# Shaping a nanobody against a GFA family protein

The target is a GFA family protein from an unclassified Novosphingobium, and the sequence used may represent one domain of it. Its site consists mainly of strands and loops, with a small helical contribution.

Target sequence: MATARCSCGQLSLEVEGEPVLNALCHCSDCRRRTGSAFGWQAYFLEAQVSPPSGQSKARSVPVAEPQTRHFCTECGTTLWWTQGLGPGLIGVPGGAFEANALEEPNASYRDENRCSWLSIPGGWTVYP

Starting nanobody: EVQLVESGGGLVQAGGSLRLSCVASGIDYKKRVMAWYRQPPGNERDWVATIADGLTQYADSVKGRFTVSRDNAKNTLYLQMNSLEPEDTATYYCWDFPGNIWGQGTLVTVSS

Co-folded model of the target and the binder:
Amino acid sequence: MATARCSCGQLSLEVEGEPVLNALCHCSDCRRRTGSAFGWQAYFLEAQVSPPSGQSKARSVPVAEPQTRHFCTECGTTLWWTQGLGPGLIGVPGGAFEANALEEPNASYRDENRCSWLSIPGGWTVYP
Amino acid sequence: EVQLVESGGGLVQAGGSLRLSCVASGIDYKKRVMAWYRQPPGNERDWVATIADGLTQYADSVKGRFTVSRDNAKNTLYLQMNSLEPEDTATYYCWDFPGNIWGQGTLVTVSS
């Protein structure tokens, strides 16, 4: 059992088990939405995720594949998202968990856009 | 390259059963999130079922009638469809996430 929290702590989400997909994404949307060199995306099945605690709002965004992003009403942290094609997956930023609460990511997506100063550990699957 | 090929579609009478297959190539299948979608004639694609690491989830419209499974040794995803209804008529696609890779589809027609 692990807990993801927004920056201010009032919005939280509990998960059971490990993410079914755990990756860094280097696309421009992930870099812009996070203000970081990448988005750390941890995906869970709906059955792994407990109902959230705290106050959130939702916004549908028409990026390459539409997403509904759920964010904290107090601090604005996006704490989970769902895909427009709803395969029963919940996306959670890996950085919203305590350090080392999740396993290390094992994939790098849109790697062609990765900042040149980043190295990807050996053994990860790399997708352009 | 990852490629997905669906098969097993066809014409079946209402109440019947059909098993679809999706053979994957070019990937380590056991670490993927795989799903089935369907596109009824003239409509949008709808999610049907997801399988990841032994966990499964189903759309409400197919629960209890459809079963998704996979055979990692054969690198193959299956959709067992029972108690078929005319409303199940659609082109069925398998889908790989996170690669966002689709197969070409296999047509299922359910006649009354």
């Amino acid at each position: 059992m692990a807990t993801a929290r927004c920056s201010c702590g009032q919005l939280s989400l509990e998960v059971e088990g490990e993410p079914v997909l755990n990756a860094l994404c280097h696309c421009s949307d992930c870099r812009r939405r996070t203000g970081s060199a990448f988005g750390w995306q941890a995906y869970f099945l709906e059955a792994q995720v407990s109902p959230p605690s705290g106050q959130s709002k939702a916004r549908s965004v028409p990026v390459a594949e539409p997403q509904t992003r759920h964010f904290c009403t107090e601090c604005g942290t996006t704490l989970w998202w769902t895909q427009g094609l709803g395969p029963g997956l919940i996306g959670v930023p890996g950085g919203a968990f305590e350090a080392n609460a999740l396993e290390e990511p094992n994939a790098s997506y849109r790697d062609e856009n990765r900042c040149s100063w980043l190295s990807i550990p050996g053994g990860w699957t790399v997708y352009p | 390259e990852v490629q997905l090929v669906e098969s097993g579609g066809g014409l079946v009478q209402a109440g019947g059963s059909l098993r679809l297959s999706c053979v994957a190539s070019g990937i380590d299948y056991k670490k993927r999130v795989m799903a089935w979608y369907r596109q009824p004639p003239g409509n949008e694609r709808d999610w049907v079922a997801t399988i990841a690491d032994g966990l499964t989830q189903y759309a409400d419209s197919v629960k209890g009638r459809f079963t998704v499974s996979r055979d990692n040794a054969k690198n193959t995803l299956y959709l067992q469809m029972n108690s078929l209804e005319p409303e199940d008529t659609a082109t069925y696609y398998c889908w790989d996430f996170p690669g966002n890779i689709w197969g070409q589809g296999t047509l299922v027609t359910v006649s009354s």

All structures here are computer models, and the effects on binding are predicted by evaluating those models, not measured. Numbering runs sequentially along each chain, without an antibody scheme. Mutations are always in the binder, and each variant is built from and compared with the template, the best design so far.

## CDR3 and its neighbouring loops

What happens when CDR3 receives F97->I and N100->H? The pair is predicted to be neutral. F97 lies against target L21, Y43 and L89, whereas isoleucine meets L85 and L89 in a shifted pose. Position 100 loses a faint contact with target E65. Gains and losses elsewhere may balance, and the starting design remains the template.

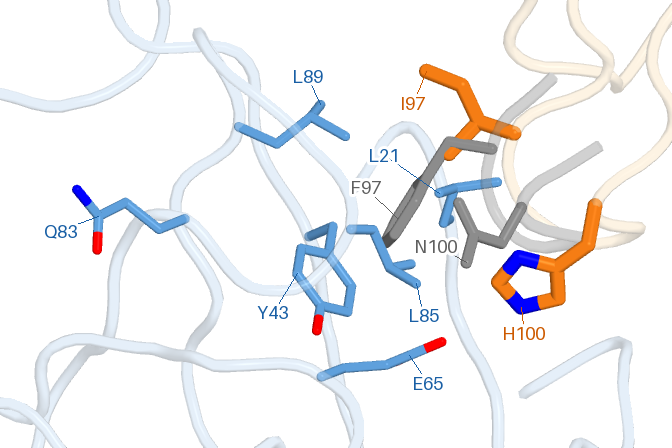
F97->I and N100->H near target L21, Y43, E65 and L89, with old side chains gray, new ones orange and target residues blue. Throughout, dashed lines are the polar contacts of just the one model drawn; only those that persist from model to model count as bonds in the text.

How does L55->F in CDR2 fare with F97->L? This variant is predicted to impair binding. In the template, L55 rests against target L45 and Q48, while F97 covers a hydrophobic patch. The variant cannot be placed reliably, so no new contacts are available to explain the result.

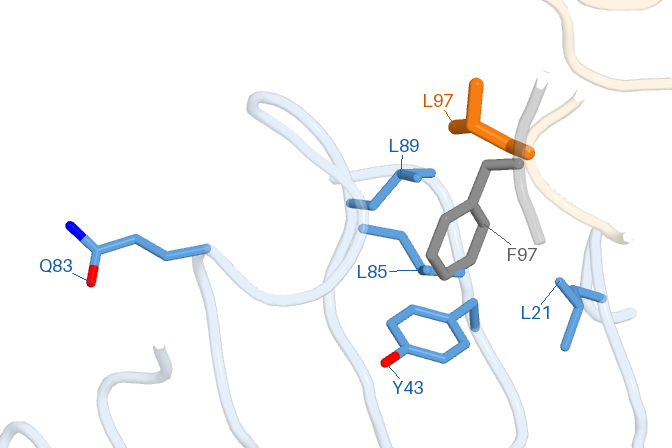
F97->L beside target L21, Y43 and L89.

What does R32->W do in CDR1? Its predicted effect is neutral. Arginine's hydrogen bond to target Y127 gives way to ring packing against the same residue, suggesting that either interaction can serve. The template keeps arginine.

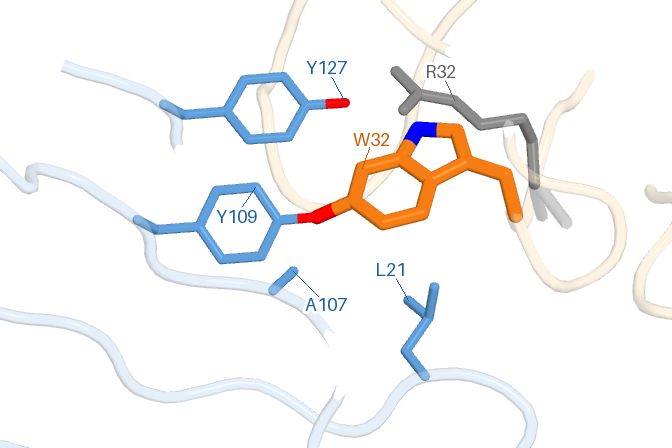
R32->W with target Y109 and Y127.

What follows from L55->I with P98->W in CDR3? The combination is predicted to be deleterious. Proline originally sits against target L21 and Y109, but the variant has no dependable pose. Either the branching of isoleucine or the bulk of tryptophan could be responsible.

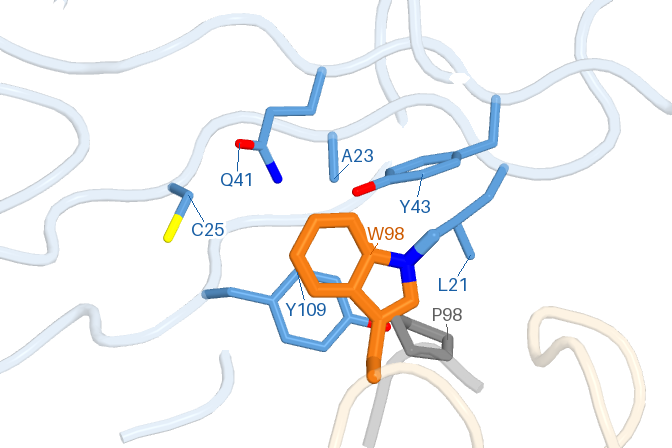
P98->W among target L21, Q41, Y43 and Y109.

And if those positions take L55->Y and P98->F? The result is predicted to be neutral, leaving the template unchanged. F98 keeps proline's partners and adds target A23, Q41 and Y43. However, the pose shifts, Y55 lacks leucine's contact with target Q48, and binder Q57 loses hydrogen bonds to the target backbone. These losses may offset the broader packing.

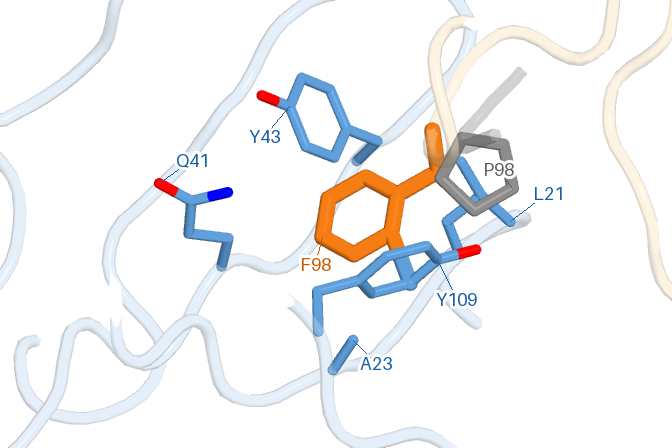
P98->F with target L21, A23, Q41, Y43 and Y109.

What is the effect of G99->L in CDR3? It is predicted to improve binding. Glycine has no stable contact, while leucine reaches target Y109 and Y127, probably shielding their ring faces from water. As the only mutation, it earns the credit and enters the template.

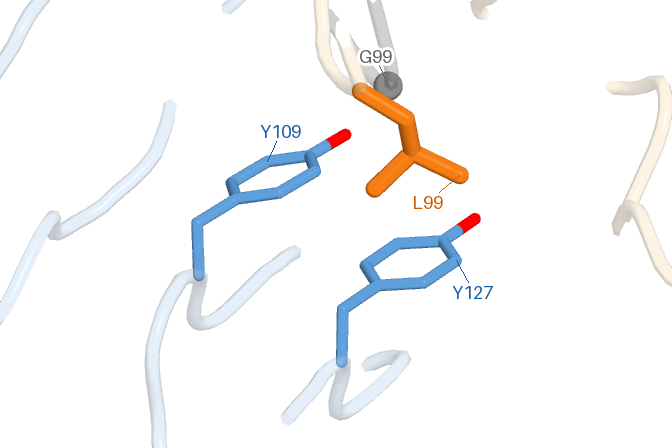
G99->L beside target Y109 and Y127.

## Around the target's hydrophobic strands

How do D53->K in CDR2 and P98->Q act together? They are predicted to be beneficial, and both are carried forward. Unlike aspartate, K53 engages the target, leaning on V20 and hydrogen bonding to the P19 backbone. Q98 preserves contact with target L21 and Y109 and adds a hydrogen bond to Y109. Both combine packing with polar bonding, so either could account for the gain.

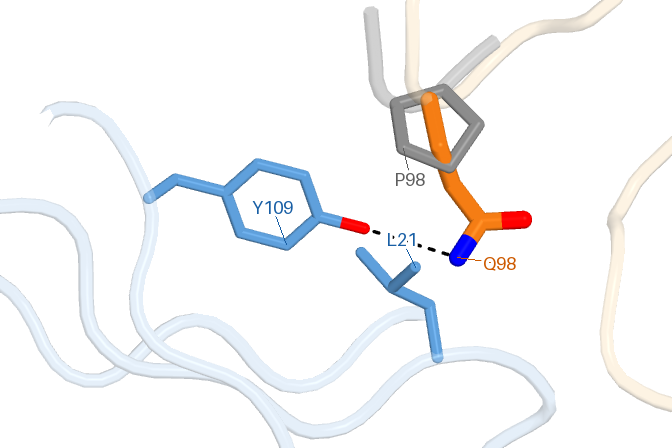
P98->Q next to target L21 and Y109.

What comes of pairing L55->F with F97->Y? The variant is predicted to impair binding severely. Template F97 contacts target Y43, Q83 and L89, but no trustworthy pose emerges after mutation. Burying a hydroxyl may be costly, although L55->F also appears in an earlier unfavorable pair and is equally suspect.

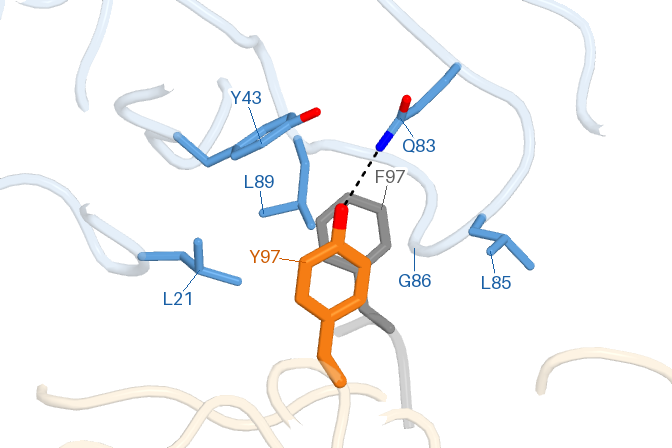
F97->Y amid target Y43, Q83, L85 and L89.

How does the template respond to R32->V plus A52->F in CDR2? These mutations are predicted to be strongly deleterious. Valine forfeits the hydrogen bond to target Y127. F52 reaches only target V20, as alanine does, while neighbouring binder K53 loses its hold on P19 and V20. The ring may crowd CDR2, though its effect is not isolated.

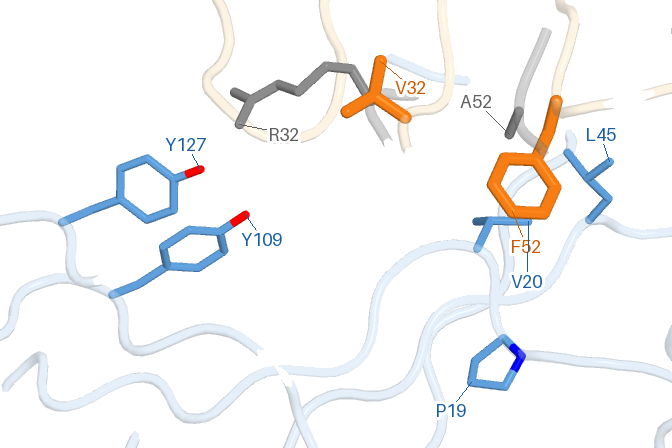
A52->F and R32->V with target P19, V20 and Y127.

## The target loop around G86 and nearby contacts

What results from V33->Y in CDR1 and W95->Y in CDR3? Together they are predicted to impair binding greatly. Position 33 trades target V20 for L21 and G86 while keeping L89. Position 95 retains target L85 but loses G86. Binder L55 and Q57 also shed contacts, suggesting a disturbance that spreads to CDR2.

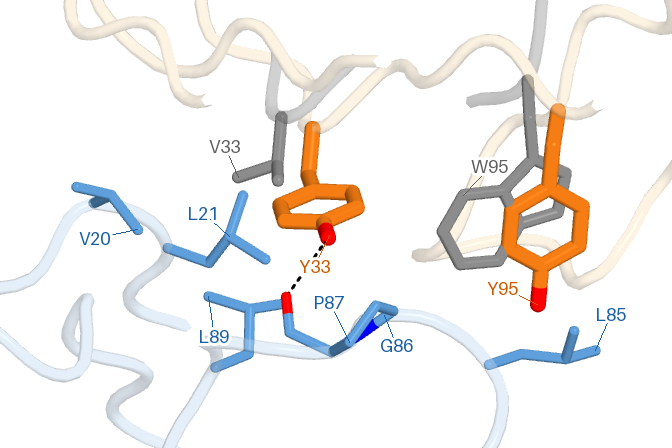
V33->Y and W95->Y near target V20, L21, L85, G86 and L89.

What about T50->Y alone in CDR2? It is predicted to be deleterious. Threonine only grazes target L45, whereas tyrosine contacts L45, G86, P87 and L89 and hydrogen bonds to the backbone of G86 and P87. Meanwhile, binder Q57 loses its packing against target G88, and binder F97 parts from Q83. A larger side chain can apparently add contacts yet disturb the surrounding fit.

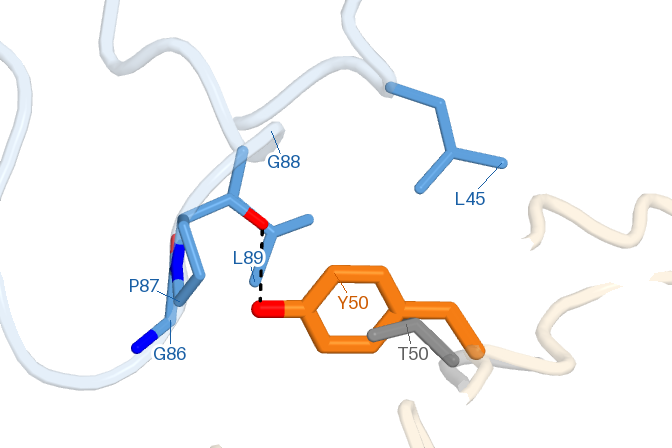
T50->Y with target L45, G86, P87 and L89.

Where do K31->D in CDR1 and F97->V lead? The pair is predicted to be highly deleterious. Position 31 loses marginal contacts with target V20 and N106. V97 meets only target L85, giving up Y43, Q83 and L89, and binder Y37 in the framework detaches from L85 and G86. Valine may be too short here, but the charge reversal could also matter.

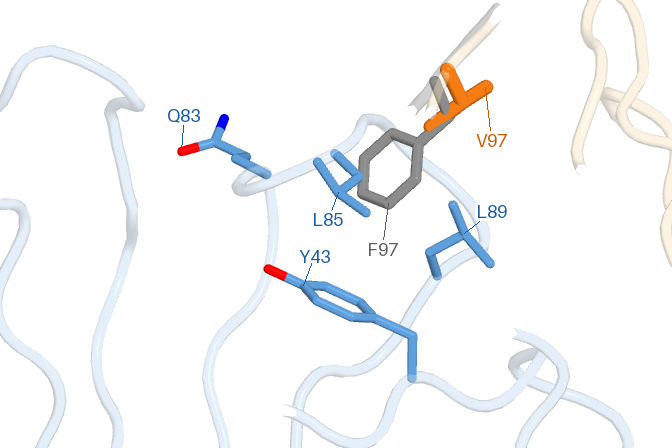
F97->V beside target Y43, Q83, L85 and L89.

How does K53->I combine with W95->F? This variant is predicted to impair binding sharply. Neither replacement maintains a target contact, so lysine's interactions with P19 and V20 vanish along with tryptophan's with L85 and G86. Isoleucine has no side-chain hydrogen bond donor and phenylalanine has less reach, which plausibly explains the losses.

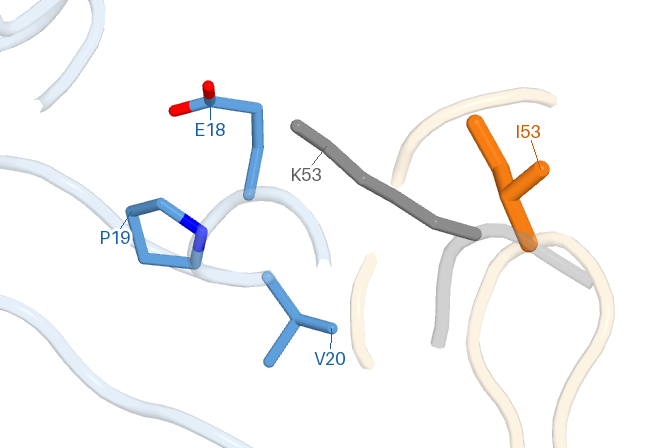
K53->I near target E18, P19 and V20.

## CDR1 and CDR3

What do R32->H and V33->I produce? They are predicted to improve binding, and this variant becomes the template. Histidine both hydrogen bonds to target Y127 and lies against it, uniting the roles seen separately for arginine and tryptophan. Isoleucine keeps target V20 and L89 and adds L21. Modest growth may suit position 33 better than a tyrosine ring, although neither mutation is tested alone.

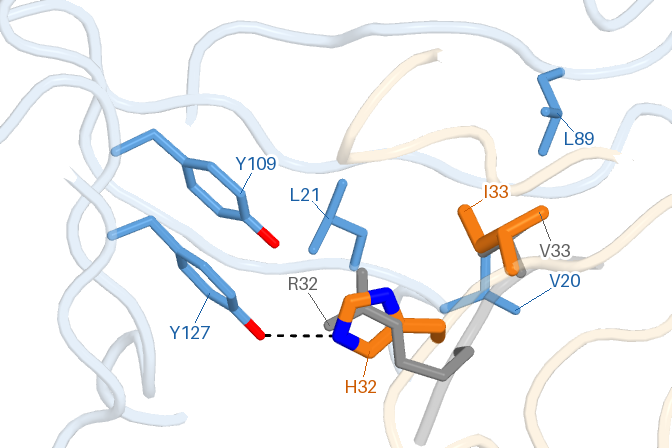
V33->I and R32->H with target V20, L21, L89 and Y127.

What happens with Y29->V in CDR1 and Q98->N? The variant is predicted to be beneficial and replaces the template. Position 29 has no lasting target contact before or after. In the preceding template, Q98 touches target L21 and Y109 but no longer shows its hydrogen bond. N98 keeps those contacts and restores the bond to Y109, perhaps because the shorter amide is better placed. An indirect effect from position 29 remains possible.

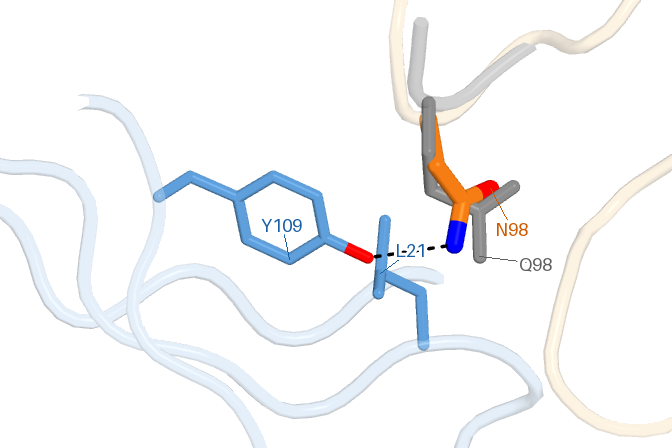
Q98->N alongside target L21 and Y109.

How does I27->L in CDR1 fare with W95->Y? The combination is predicted to be deleterious. Position 27 loses a light touch on target Y127. Y95 merely brushes target L85, where tryptophan covers L85 and G86. This again suggests that the larger ring system is useful, though W95 is never changed alone.

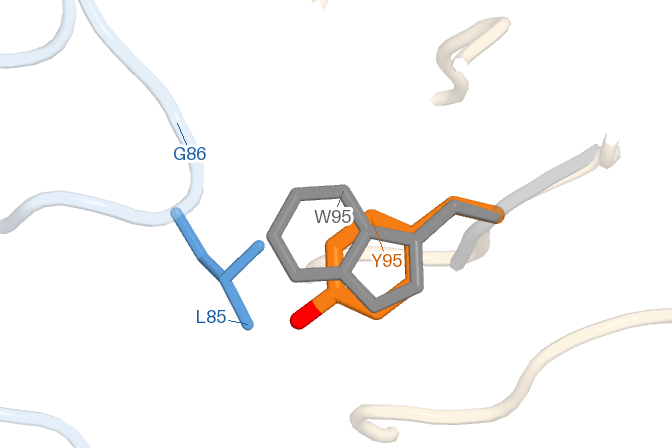
W95->Y next to target L85 and G86.

## The whole interface

The best design carries Y29->V, R32->H, V33->I, D53->K, P98->N and G99->L. It is predicted to bind far better than the start, and its interface is modelled with confidence.

Final sequence: EVQLVESGGGLVQAGGSLRLSCVASGIDVKKHIMAWYRQPPGNERDWVATIAKGLTQYADSVKGRFTVSRDNAKNTLYLQMNSLEPEDTATYYCWDFNLNIWGQGTLVTVSS

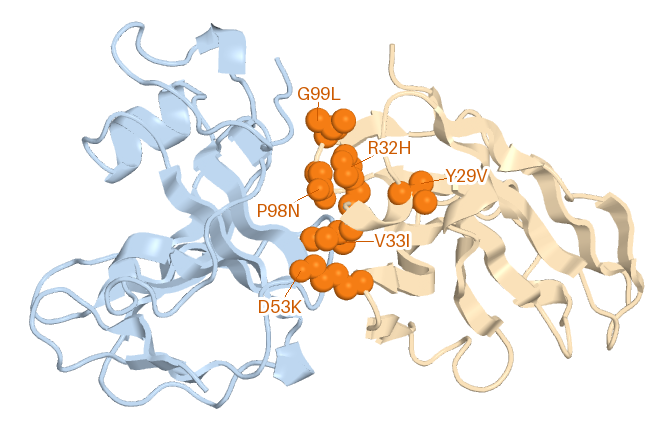
The final complex, with the target pale blue, the binder pale orange and side chains that differ from the start as orange spheres.

The predictions favor a hydrophobic centre bordered by side chains that both pack and hydrogen bond. At the centre, binder I33 and F97 together cover target V20, L21, Y43 and L89. Binder W95 and framework residues Y37, W47 and W102 present aromatic surfaces to the target loop from L85 to P87, while binder L55 and Q57 meet target L45.

Around target Y109 and Y127, the predictions favor leucine at 99, the only gain isolated to a single mutation. Paired mutations also support a short amide at 98 and a ring able to hydrogen bond at 32. At 53 they support a long, positive hydrogen bond donor: in the final model, lysine bonds to the target's P19 backbone and forms a salt bridge with E18.

The predictions disfavor tyrosine at 50. With less certainty about individual causes, they also argue against aromatic bulk at 33 or 52, smaller rings at 95, phenylalanine or isoleucine at 55, and aliphatic replacements at 32 or 53. No variant that replaces F97 comes out ahead. Added contacts appear most useful when they leave the surrounding interface largely intact.